Scientist: The target is a GerMN domain-containing protein from Halococcus: MGEGSLDLSDRETYSSDSYPYTIEYPSNWQVDETDPTEVSFTAANMPSSLTVFLREGAPSSVTLDQATEQFLSGYQQSAGENEMTNETLDRREVTLPNDSRATFLDLRLSSAEASMNIRQNAVLTLVGDTLYTAASTIPEMVYSSEVGQQVEDMLLSLTISGGSESTVTV

The starting nanobody is: QVQLQESGGGLVQAGGSLRLSCAASGTPVSKEHIGWYRQAPGKEREFVATIFRDGSTDYADSVKGRFTISRDNAKNTVYLQMNSLKPEDTAVYYCAVISPKGIPRFYWGQGTQVTVSS

Modelled complex:
Amino acid sequence: MGEGSLDLSDRETYSSDSYPYTIEYPSNWQVDETDPTEVSFTAANMPSSLTVFLREGAPSSVTLDQATEQFLSGYQQSAGENEMTNETLDRREVTLPNDSRATFLDLRLSSAEASMNIRQNAVLTLVGDTLYTAASTIPEMVYSSEVGQQVEDMLLSLTISGGSESTVTV
Amino acid sequence: QVQLQESGGGLVQAGGSLRLSCAASGTPVSKEHIGWYRQAPGKEREFVATIFRDGSTDYADSVKGRFTISRDNAKNTVYLQMNSLKPEDTAVYYCAVISPKGIPRFYWGQGTQVTVSS
């Protein structure tokens, strides 16, 4: 049972020192960049997060749709191992800054044991040989339509620049 | 691997007190959001209290003012002090860690029975 509303409109920009990306995150969230391939931003007083994962070395034959299917398959397996179920509420193509093609996901995780639903949103994009995933975790009880729009705006702020111009072809 | 072990349950008269303990291993309790949940026979598990990473707390309305969650980082243990107990507090009490990074995970203990007699 949460109290108070969530407001993600006050954001800062994170710039990775190791990889050519930036992303906006809520200004009062704690940054953990111990592993530069998995940077997380976490609220201190609520089980909410934004995480940027990246994996290098994607074969040139892998498409964004295939990478998305692999993400969803691994996501479902991991949820099941933690006795949670998941549901895809929305999946659509979006364009990030620098005209990077990406997939946006709106997912619901359900824990019957905690009597809790969690909304997870994600943006996936392949730039060069690197898959970038930005994913948010927000308890559904505080996930208003306004929060959902702020989450989407935050995820769509992911900007990848520099390096090779090799993007996944359509 | 996060593991949680509850203790401190038992039989108590209405108006009495108990303190539950949740001993954690595999992660420091100071880095986690740790909560207590309870499940009465024939009912769904319900939220009781949480202590967040920053030390702030949240309580279900039904226990506010009677229950206090706290932690001892040196012992890696979270406590639930339950005062002014009522028969409707009778349940199995579970502690849980909620990890929000990446794909969210819940880690549960095995539970401890609290029985409040009228």
């Amino acid at each position: 049972m949460g109290e108070g509303s969530l407001d993600l409109s006050d954001r800062e920009t994170y710039s990775s020192d190791s990889y050519p990306y930036t992303i906006e995150y809520p200004s009062n969230w704690q940054v953990d960049e111990t592993d530069p391939t998995e940077v997380s931003f976490t609220a201190a007083n609520m089980p909410s997060s934004l995480t940027v994962f990246l994996r290098e070395g994607a074969p040139s034959s892998v498409t964004l749709d295939q990478a998305t299917e692999q993400f969803l398959s691994g996501y479902q397996q991991s949820a099941g191992e933690n006795e949670m179920t998941n549901e895809t509420l929305d999946r659509r193509e979006v364009t990030l800054p620098n005209d990077s093609r990406a997939t946006f996901l709106d997912l619901r995780l359900s824990s019957a044991e905690a009597s809790m639903n969690i909304r997870q949103n994600a943006v996936l994009t392949l730039v060069g040989d690197t898959l970038y995933t930005a994913a948010s975790t927000i308890p559904e009880m505080v996930y208003s339509s306004e929060v959902g729009q702020q989450v989407e705006d935050m995820l769509l702020s992911l900007t990848i620049s520099g390096g090779s111009e090799s993007t996944v072809t359509v | 691997q996060v593991q949680l072990q509850e203790s401190g349950g038992g039989l108590v008269q209405a108006g009495g007190s108990l303190r539950l303990s949740c001993a954690a291993s595999g992660t420091p309790v100071s880095k986690e959001h740790i909560g207590w949940y309870r499940q009465a026979p024939g009912k769904e598990r319900e939220f009781v209290a949480t202590i967040f990473r920053d030390g702030s707390t949240d309580y279900a309305d039904s226990v506010k003012g009677r229950f206090t969650i706290s932690r001892d980082n040196a012992k890696n243990t979270v406590y639930l002090q339950m005062n002014s107990l009522k028969p409707e507090d009778t349940a199995v009490y579970y502690c849980a860690v909620i990890s929000p990074k990446g794909i969210p995970r819940f880690y549960w203990g095995q539970g401890t029975q609290v029985t409040v007699s009228s």

Colleague: All structures and binding outcomes here are computed predictions, not measurements.

Scientist: Take G102A, numbering sequentially along the chain. The backbone of Gly102, in the binder's CDR3, hydrogen-bonds to target Thr51 and Gln120. Does the variant bind more strongly?

Colleague: No, it is predicted to be far weaker, with no reliable placement on the target. Even a methyl group may crowd this spot or disfavor a backbone shape that glycine allows.

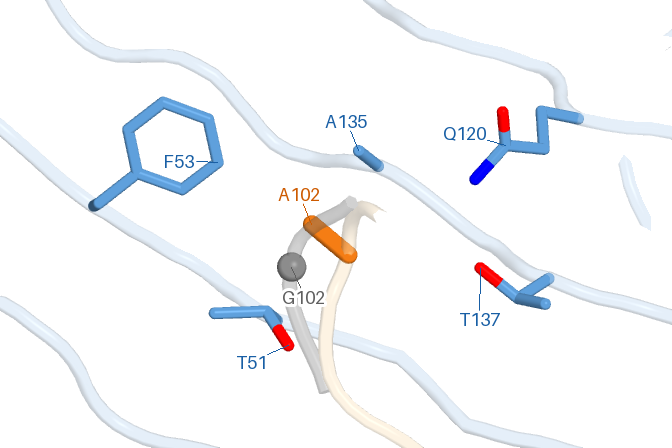
G102A near target Thr51 and Gln120, with the old side chain gray, the new one orange and target residues blue. These views use one predicted model apiece and draw its polar contacts as dashes; the description keeps to bonds found in a majority of the models.

Scientist: I'm thinking about G102Y, at that same glycine. Worth it?

Colleague: Probably not; predicted binding falls sharply. The tyrosine reaches target Phe53, Phe71, Tyr75 and Ala135, but its backbone loses Thr51, and binder Pro100 loses its bond to target Thr137. Accommodating the ring seems to shift the loop.

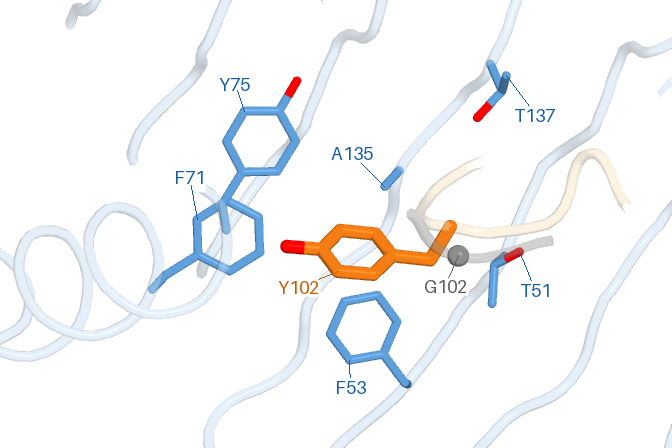
G102Y near target Phe53, Phe71 and Tyr75.

Scientist: Binder Phe106, in CDR3, rests against target Met84, Ser111, Ala114, Met116 and Ile118, and its backbone bonds to Asn82. Would F106I make a poorer binder?

Colleague: No, about as good in the prediction, so the baseline stays. Isoleucine keeps only the backbone bond, while binder Ile98 picks up target Met116. The ring appears dispensable.

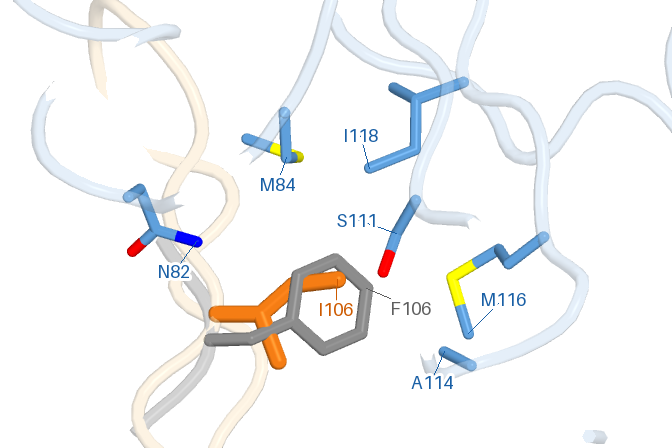
F106I near target Asn82, Met84 and Met116.

Scientist: How would D58M+G102H change the interaction? Binder Asp58, in CDR2, only grazes target Met1 and Gly2, while Gly102 bonds to Thr51 and Gln120.

Colleague: It is expected to weaken it greatly, leaving no dependable binding arrangement. Replacing the glycine is the likelier cause, though the changes aren't separated.

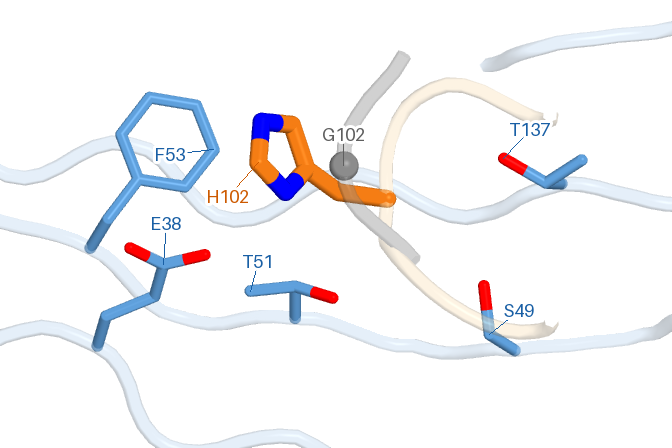
G102H near target Ser49, Thr51 and Phe53.

Scientist: Binder Arg105, in CDR3, hydrogen-bonds to target Ser78 and touches Asn82. Is R105I stronger than the baseline?

Colleague: No, far weaker by prediction, and its position on the target is uncertain. A branched hydrocarbon probably suits these polar helix residues less than a long, flexible, polar side chain.

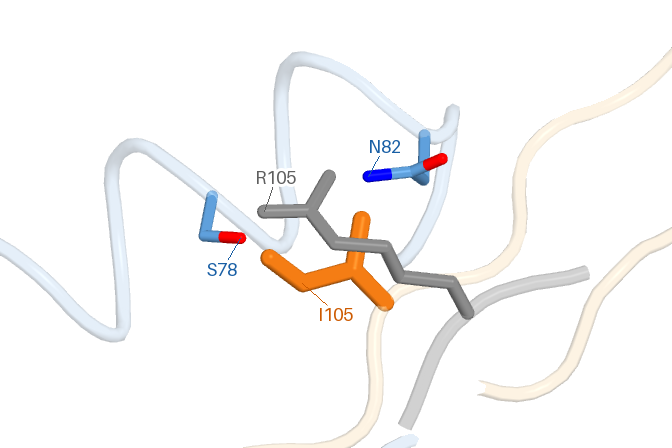
R105I near target Ser78 and Asn82.

Scientist: Is R53N worthwhile? Binder Arg53, in CDR2, hydrogen-bonds to target Gln30, Thr42 and Ala43, and lies against Ala44, bonding backbone to backbone.

Colleague: Probably not; a large drop in binding is predicted. Asparagine still touches Ala44 but makes none of those bonds. Losing even the backbone link may unseat CDR2.

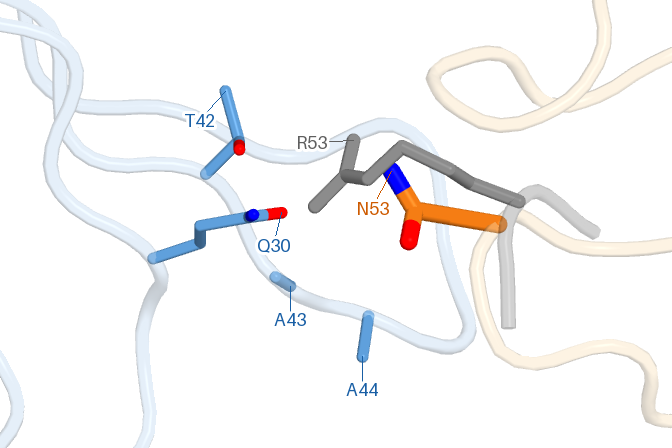
R53N near target Gln30, Thr42 and Ala44.

Scientist: Suppose F52L+F106L were present. Binder Phe52, in CDR2, touches target Asn45 and Met46, and Phe106 covers the patch around Met84 and Met116. A poorer binder?

Colleague: Yes, a much poorer one is predicted, with no trustworthy complex. Neither leucine appears alone, so the blame can't be assigned.

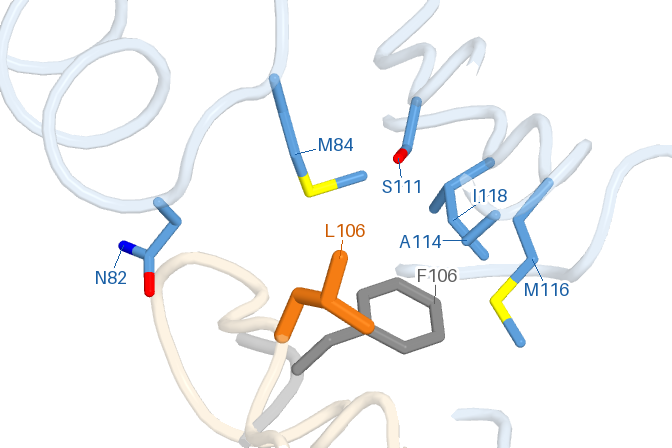
F106L near target Met84, Met116 and Ile118.

Scientist: How would F106V affect things, replacing the ring on that same patch?

Colleague: It would weaken predicted binding. Valine keeps target Asn82 and Met84. In the binder's framework, Arg45 gains a salt bridge to target Glu113 as Trp108 loses its hydrogen bond there. Valine may be too small, though the contacts don't explain why isoleucine fares better.

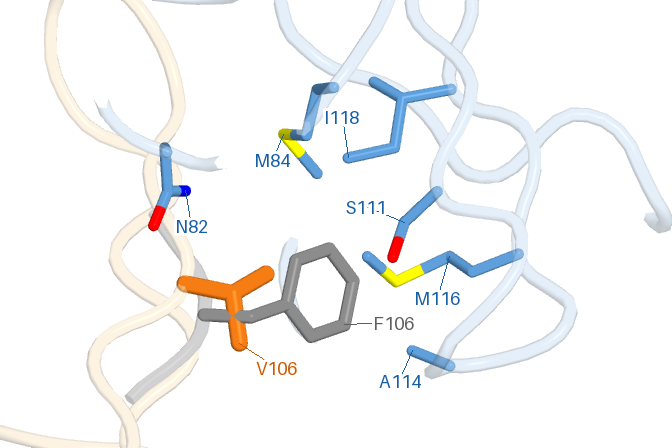
F106V near target Asn82 and Met84.

Scientist: Is G102N stronger, with a small polar residue where glycine bonds to target Thr51 and Gln120?

Colleague: No, it is modelled as far weaker and finds no convincing fit. Asparagine tolerates some glycine-like backbone shapes, so lack of room may be the trouble.

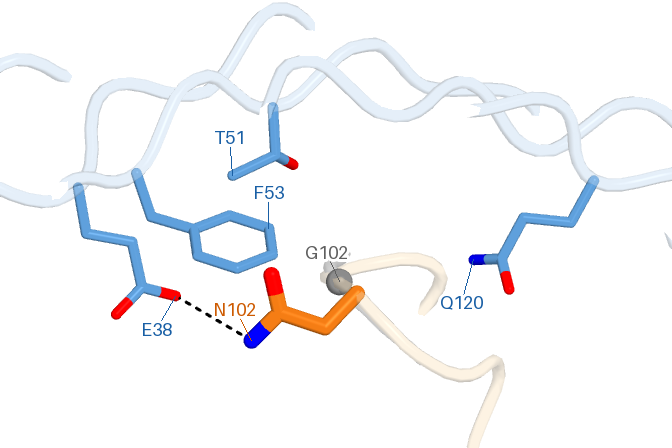
G102N near target Thr51, Phe53 and Gln120.

Scientist: Is H33F+G102D worth trying? Binder His33, in CDR1, touches target Met46 and Pro47 and bonds to the Met46 backbone. Gly102 has its usual backbone bonds.

Colleague: Probably not; computed binding falls steeply, and the complex is uncertain. The glycine's history makes aspartate the suspect, but this round can't judge either change alone.

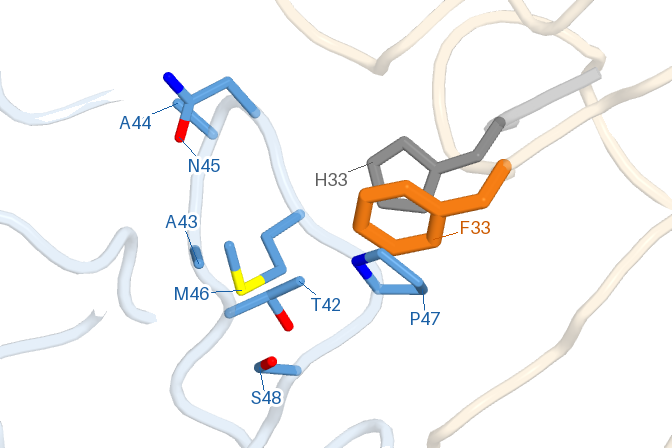
H33F near target Thr42, Met46 and Pro47.

Scientist: Binder Ile103, in CDR3, leans on Tyr75 and Ser78 of a target helix. Would I103A make a poorer binder?

Colleague: Yes, far poorer in the prediction, with no settled placement. Alanine is probably too short to provide the hydrophobic contact with Tyr75.

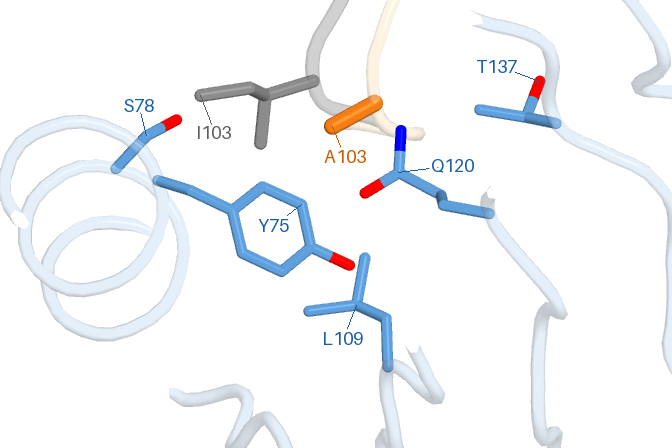
I103A near target Tyr75 and Ser78.

Scientist: How would H33F alone change the interaction, replacing the histidine beside target Met46 and Pro47?

Colleague: It is predicted to strengthen it, and becomes the baseline. Phenylalanine keeps both neighbors and adds target Thr42. The bond to Met46 goes, as do binder Arg53's bonds to the Thr42 and Ala43 backbones. Nonpolar contact apparently outweighs them, and G102D now looks responsible for the earlier pair's loss.

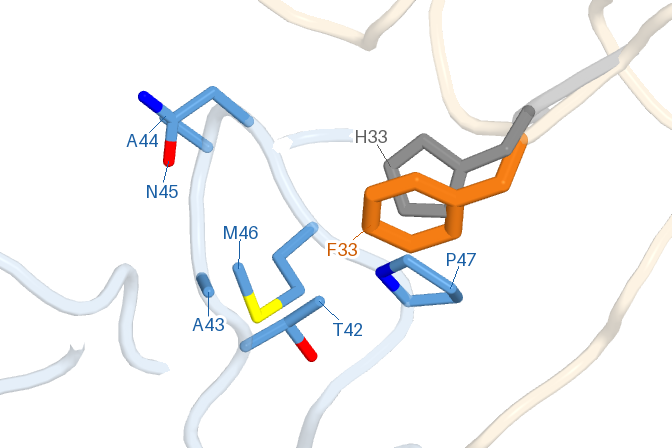
H33F beside the target stretch from Thr42 to Pro47.

Scientist: Binder Phe52 still touches target Asn45 and Met46. Is F52A stronger than this baseline?

Colleague: Yes, stronger by prediction, so it carries forward. Alanine touches only Asn45, and binder Asp54 regains a contact with that residue lost in the previous round. With Phe33 on the same target loop, a smaller side chain may let CDR2 settle better.

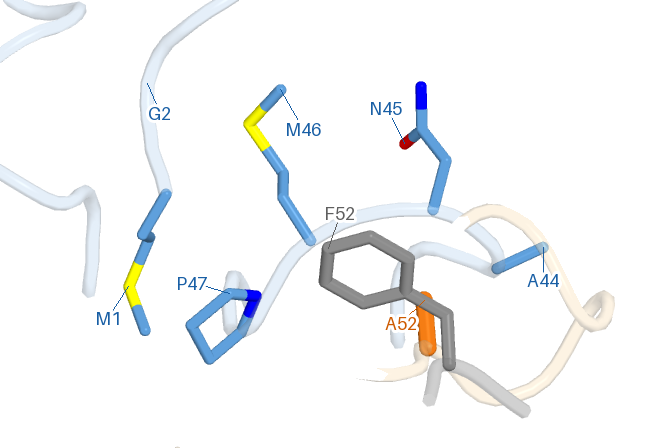
F52A near target Asn45, Met46 and Pro47.

Scientist: What about R53I+P104F? Binder Arg53 now bonds to target Gln30 and the Ala44 backbone and touches Thr42. Pro104, in CDR3, meets target Leu109, Ile118, Gln120 and Thr137. Worth it?

Colleague: Probably, yes. A gain in binding is predicted, and both changes join the baseline. Ile53 loses Gln30 and Thr42 but, unlike asparagine, keeps the Ala44 backbone bond. Phe104 adds target Met84 and Met116 and a backbone bond to Gln120, plausibly filling this hydrophobic patch better. Elsewhere, binder Arg45 forms a salt bridge with target Glu113, Trp108 lets go of it, and Arg105 loses target Ser78. Neither change can be credited alone.

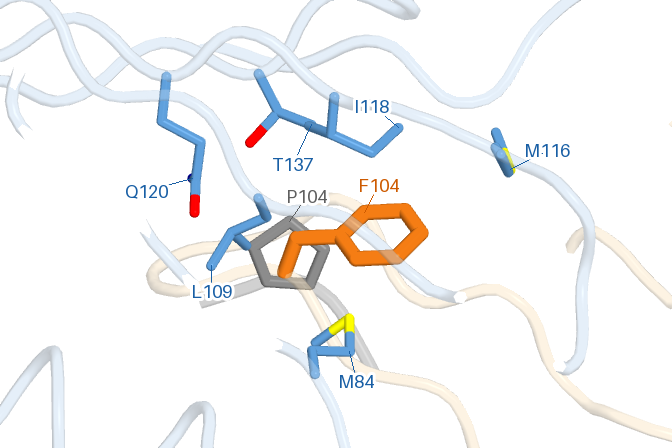
P104F near target Met84, Leu109, Met116 and Ile118.

Scientist: Gly102 still bonds to target Thr51 and Gln120. Would G102R make this binder poorer?

Colleague: Yes, poorer in the prediction, though by less than the earlier replacements. Arginine forms a salt bridge with target Glu38 and touches Thr51 and Phe53. Its backbone bonds to Tyr75 instead of the glycine's partners, and binder Pro100 loses target Thr137. The charge pairing may partly offset a displaced loop.

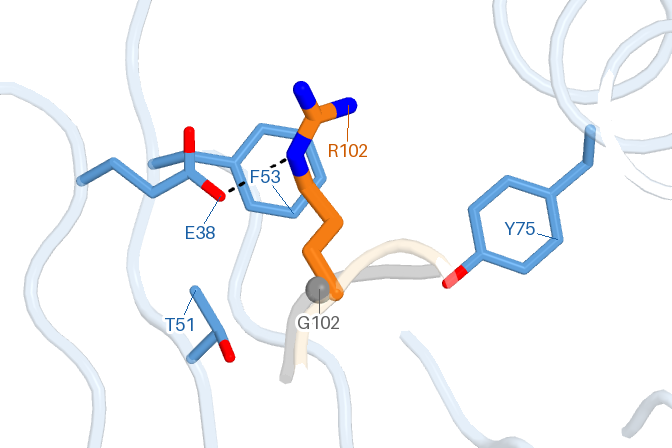
G102R near target Glu38, Thr51, Phe53 and Tyr75.

Scientist: How would G102M change the interaction, given the same glycine bonds?

Colleague: It would greatly weaken predicted binding. Methionine reaches the target aromatics that tyrosine did and keeps the Gln120 bond, but loses Thr51. Binder Pro100 no longer nestles against target Ser49 and Thr137. Again, new contacts seem to cost the loop its fit.

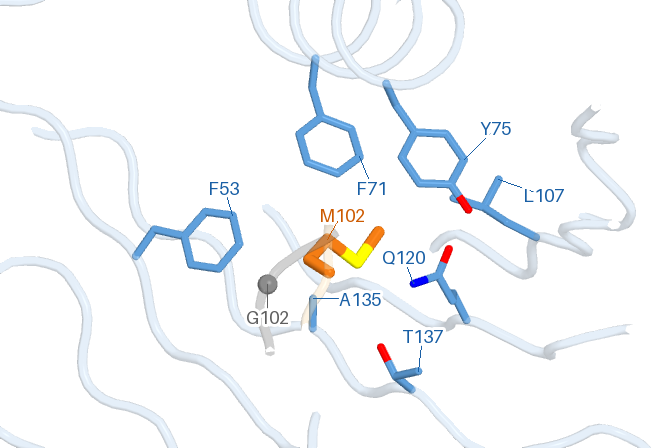
G102M near target Phe53, Phe71 and Tyr75.

Scientist: Binder Val29, in CDR1, has no consistent contact with the target. Is V29I stronger?

Colleague: No, it is predicted to be equivalent and isn't kept. Isoleucine makes no lasting contact either, which likely explains it.

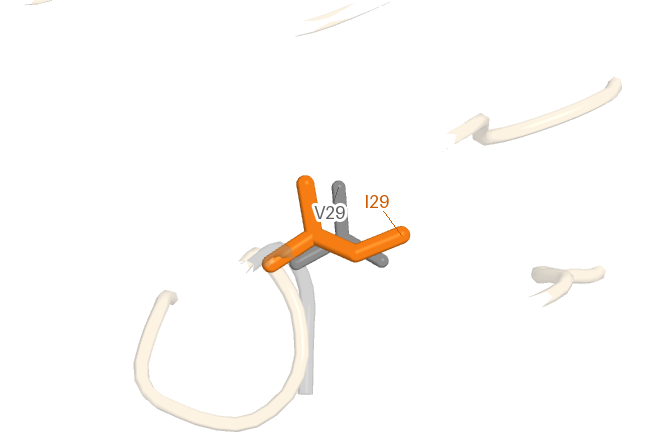
V29I, with no target residue close enough to draw.

Scientist: I'm thinking about D54F. Binder Asp54, in CDR2, touches target Ala44 and Asn45 and bonds to Ala44 backbone to backbone. Worth it?

Colleague: Probably not; predicted binding falls a long way. Phenylalanine touches Gln30 and Ala44 but loses Asn45 and the backbone bond, while binder Ile53 loses its close fit against Ala44. The ring probably pulls CDR2 out of position.

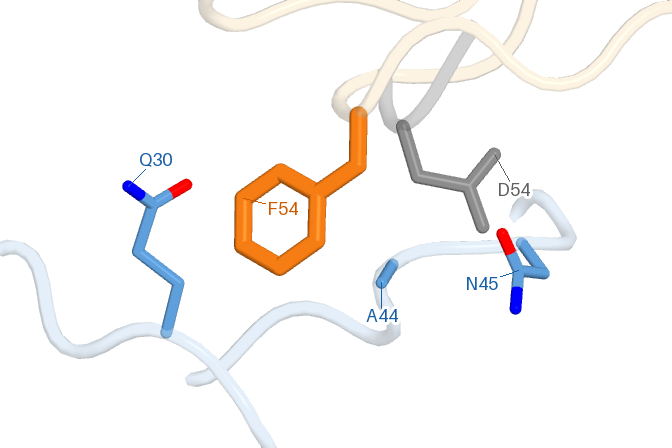
D54F near target Gln30, Ala44 and Asn45.

Scientist: Which design comes out best overall?

Colleague: The one carrying H33F+F52A+R53I+P104F, with a confidently modelled interface and far better predicted binding than the start: QVQLQESGGGLVQAGGSLRLSCAASGTPVSKEFIGWYRQAPGKEREFVATIAIDGSTDYADSVKGRFTISRDNAKNTVYLQMNSLKPEDTAVYYCAVISPKGIFRFYWGQGTQVTVSS

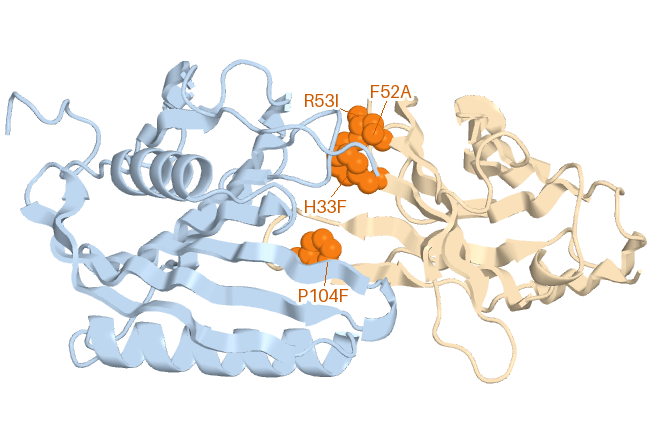
The final complex, with the target pale blue, the binder pale orange and side chains that differ from the start as orange spheres.

Scientist: So what does this target want from a binder?

Colleague: The predictions favor a closely seated CDR3, with binder Pro100 against target Ser49 and Thr137, Lys101 paired with target Asp32, and glycine at 102 bonding to Thr51 and Gln120. They favor hydrophobic bulk at binder 103 against target Tyr75, and arginine over isoleucine at 105 beside target Asn82. Binder Phe104 and Phe106 cover the patch around target Met84 and Met116, though Phe104's own contribution is unproven and isoleucine serves at 106 in the starting design.

Along the target loop from Ala44 to Pro47, they favor phenylalanine at binder 33, a small residue at 52, and backbone bonds from 53 and 54 to target Ala44. They argue against asparagine at binder 53, phenylalanine at 54, alanine at 103, valine at 106 and, most consistently, any side chain at 102, even one that adds contacts.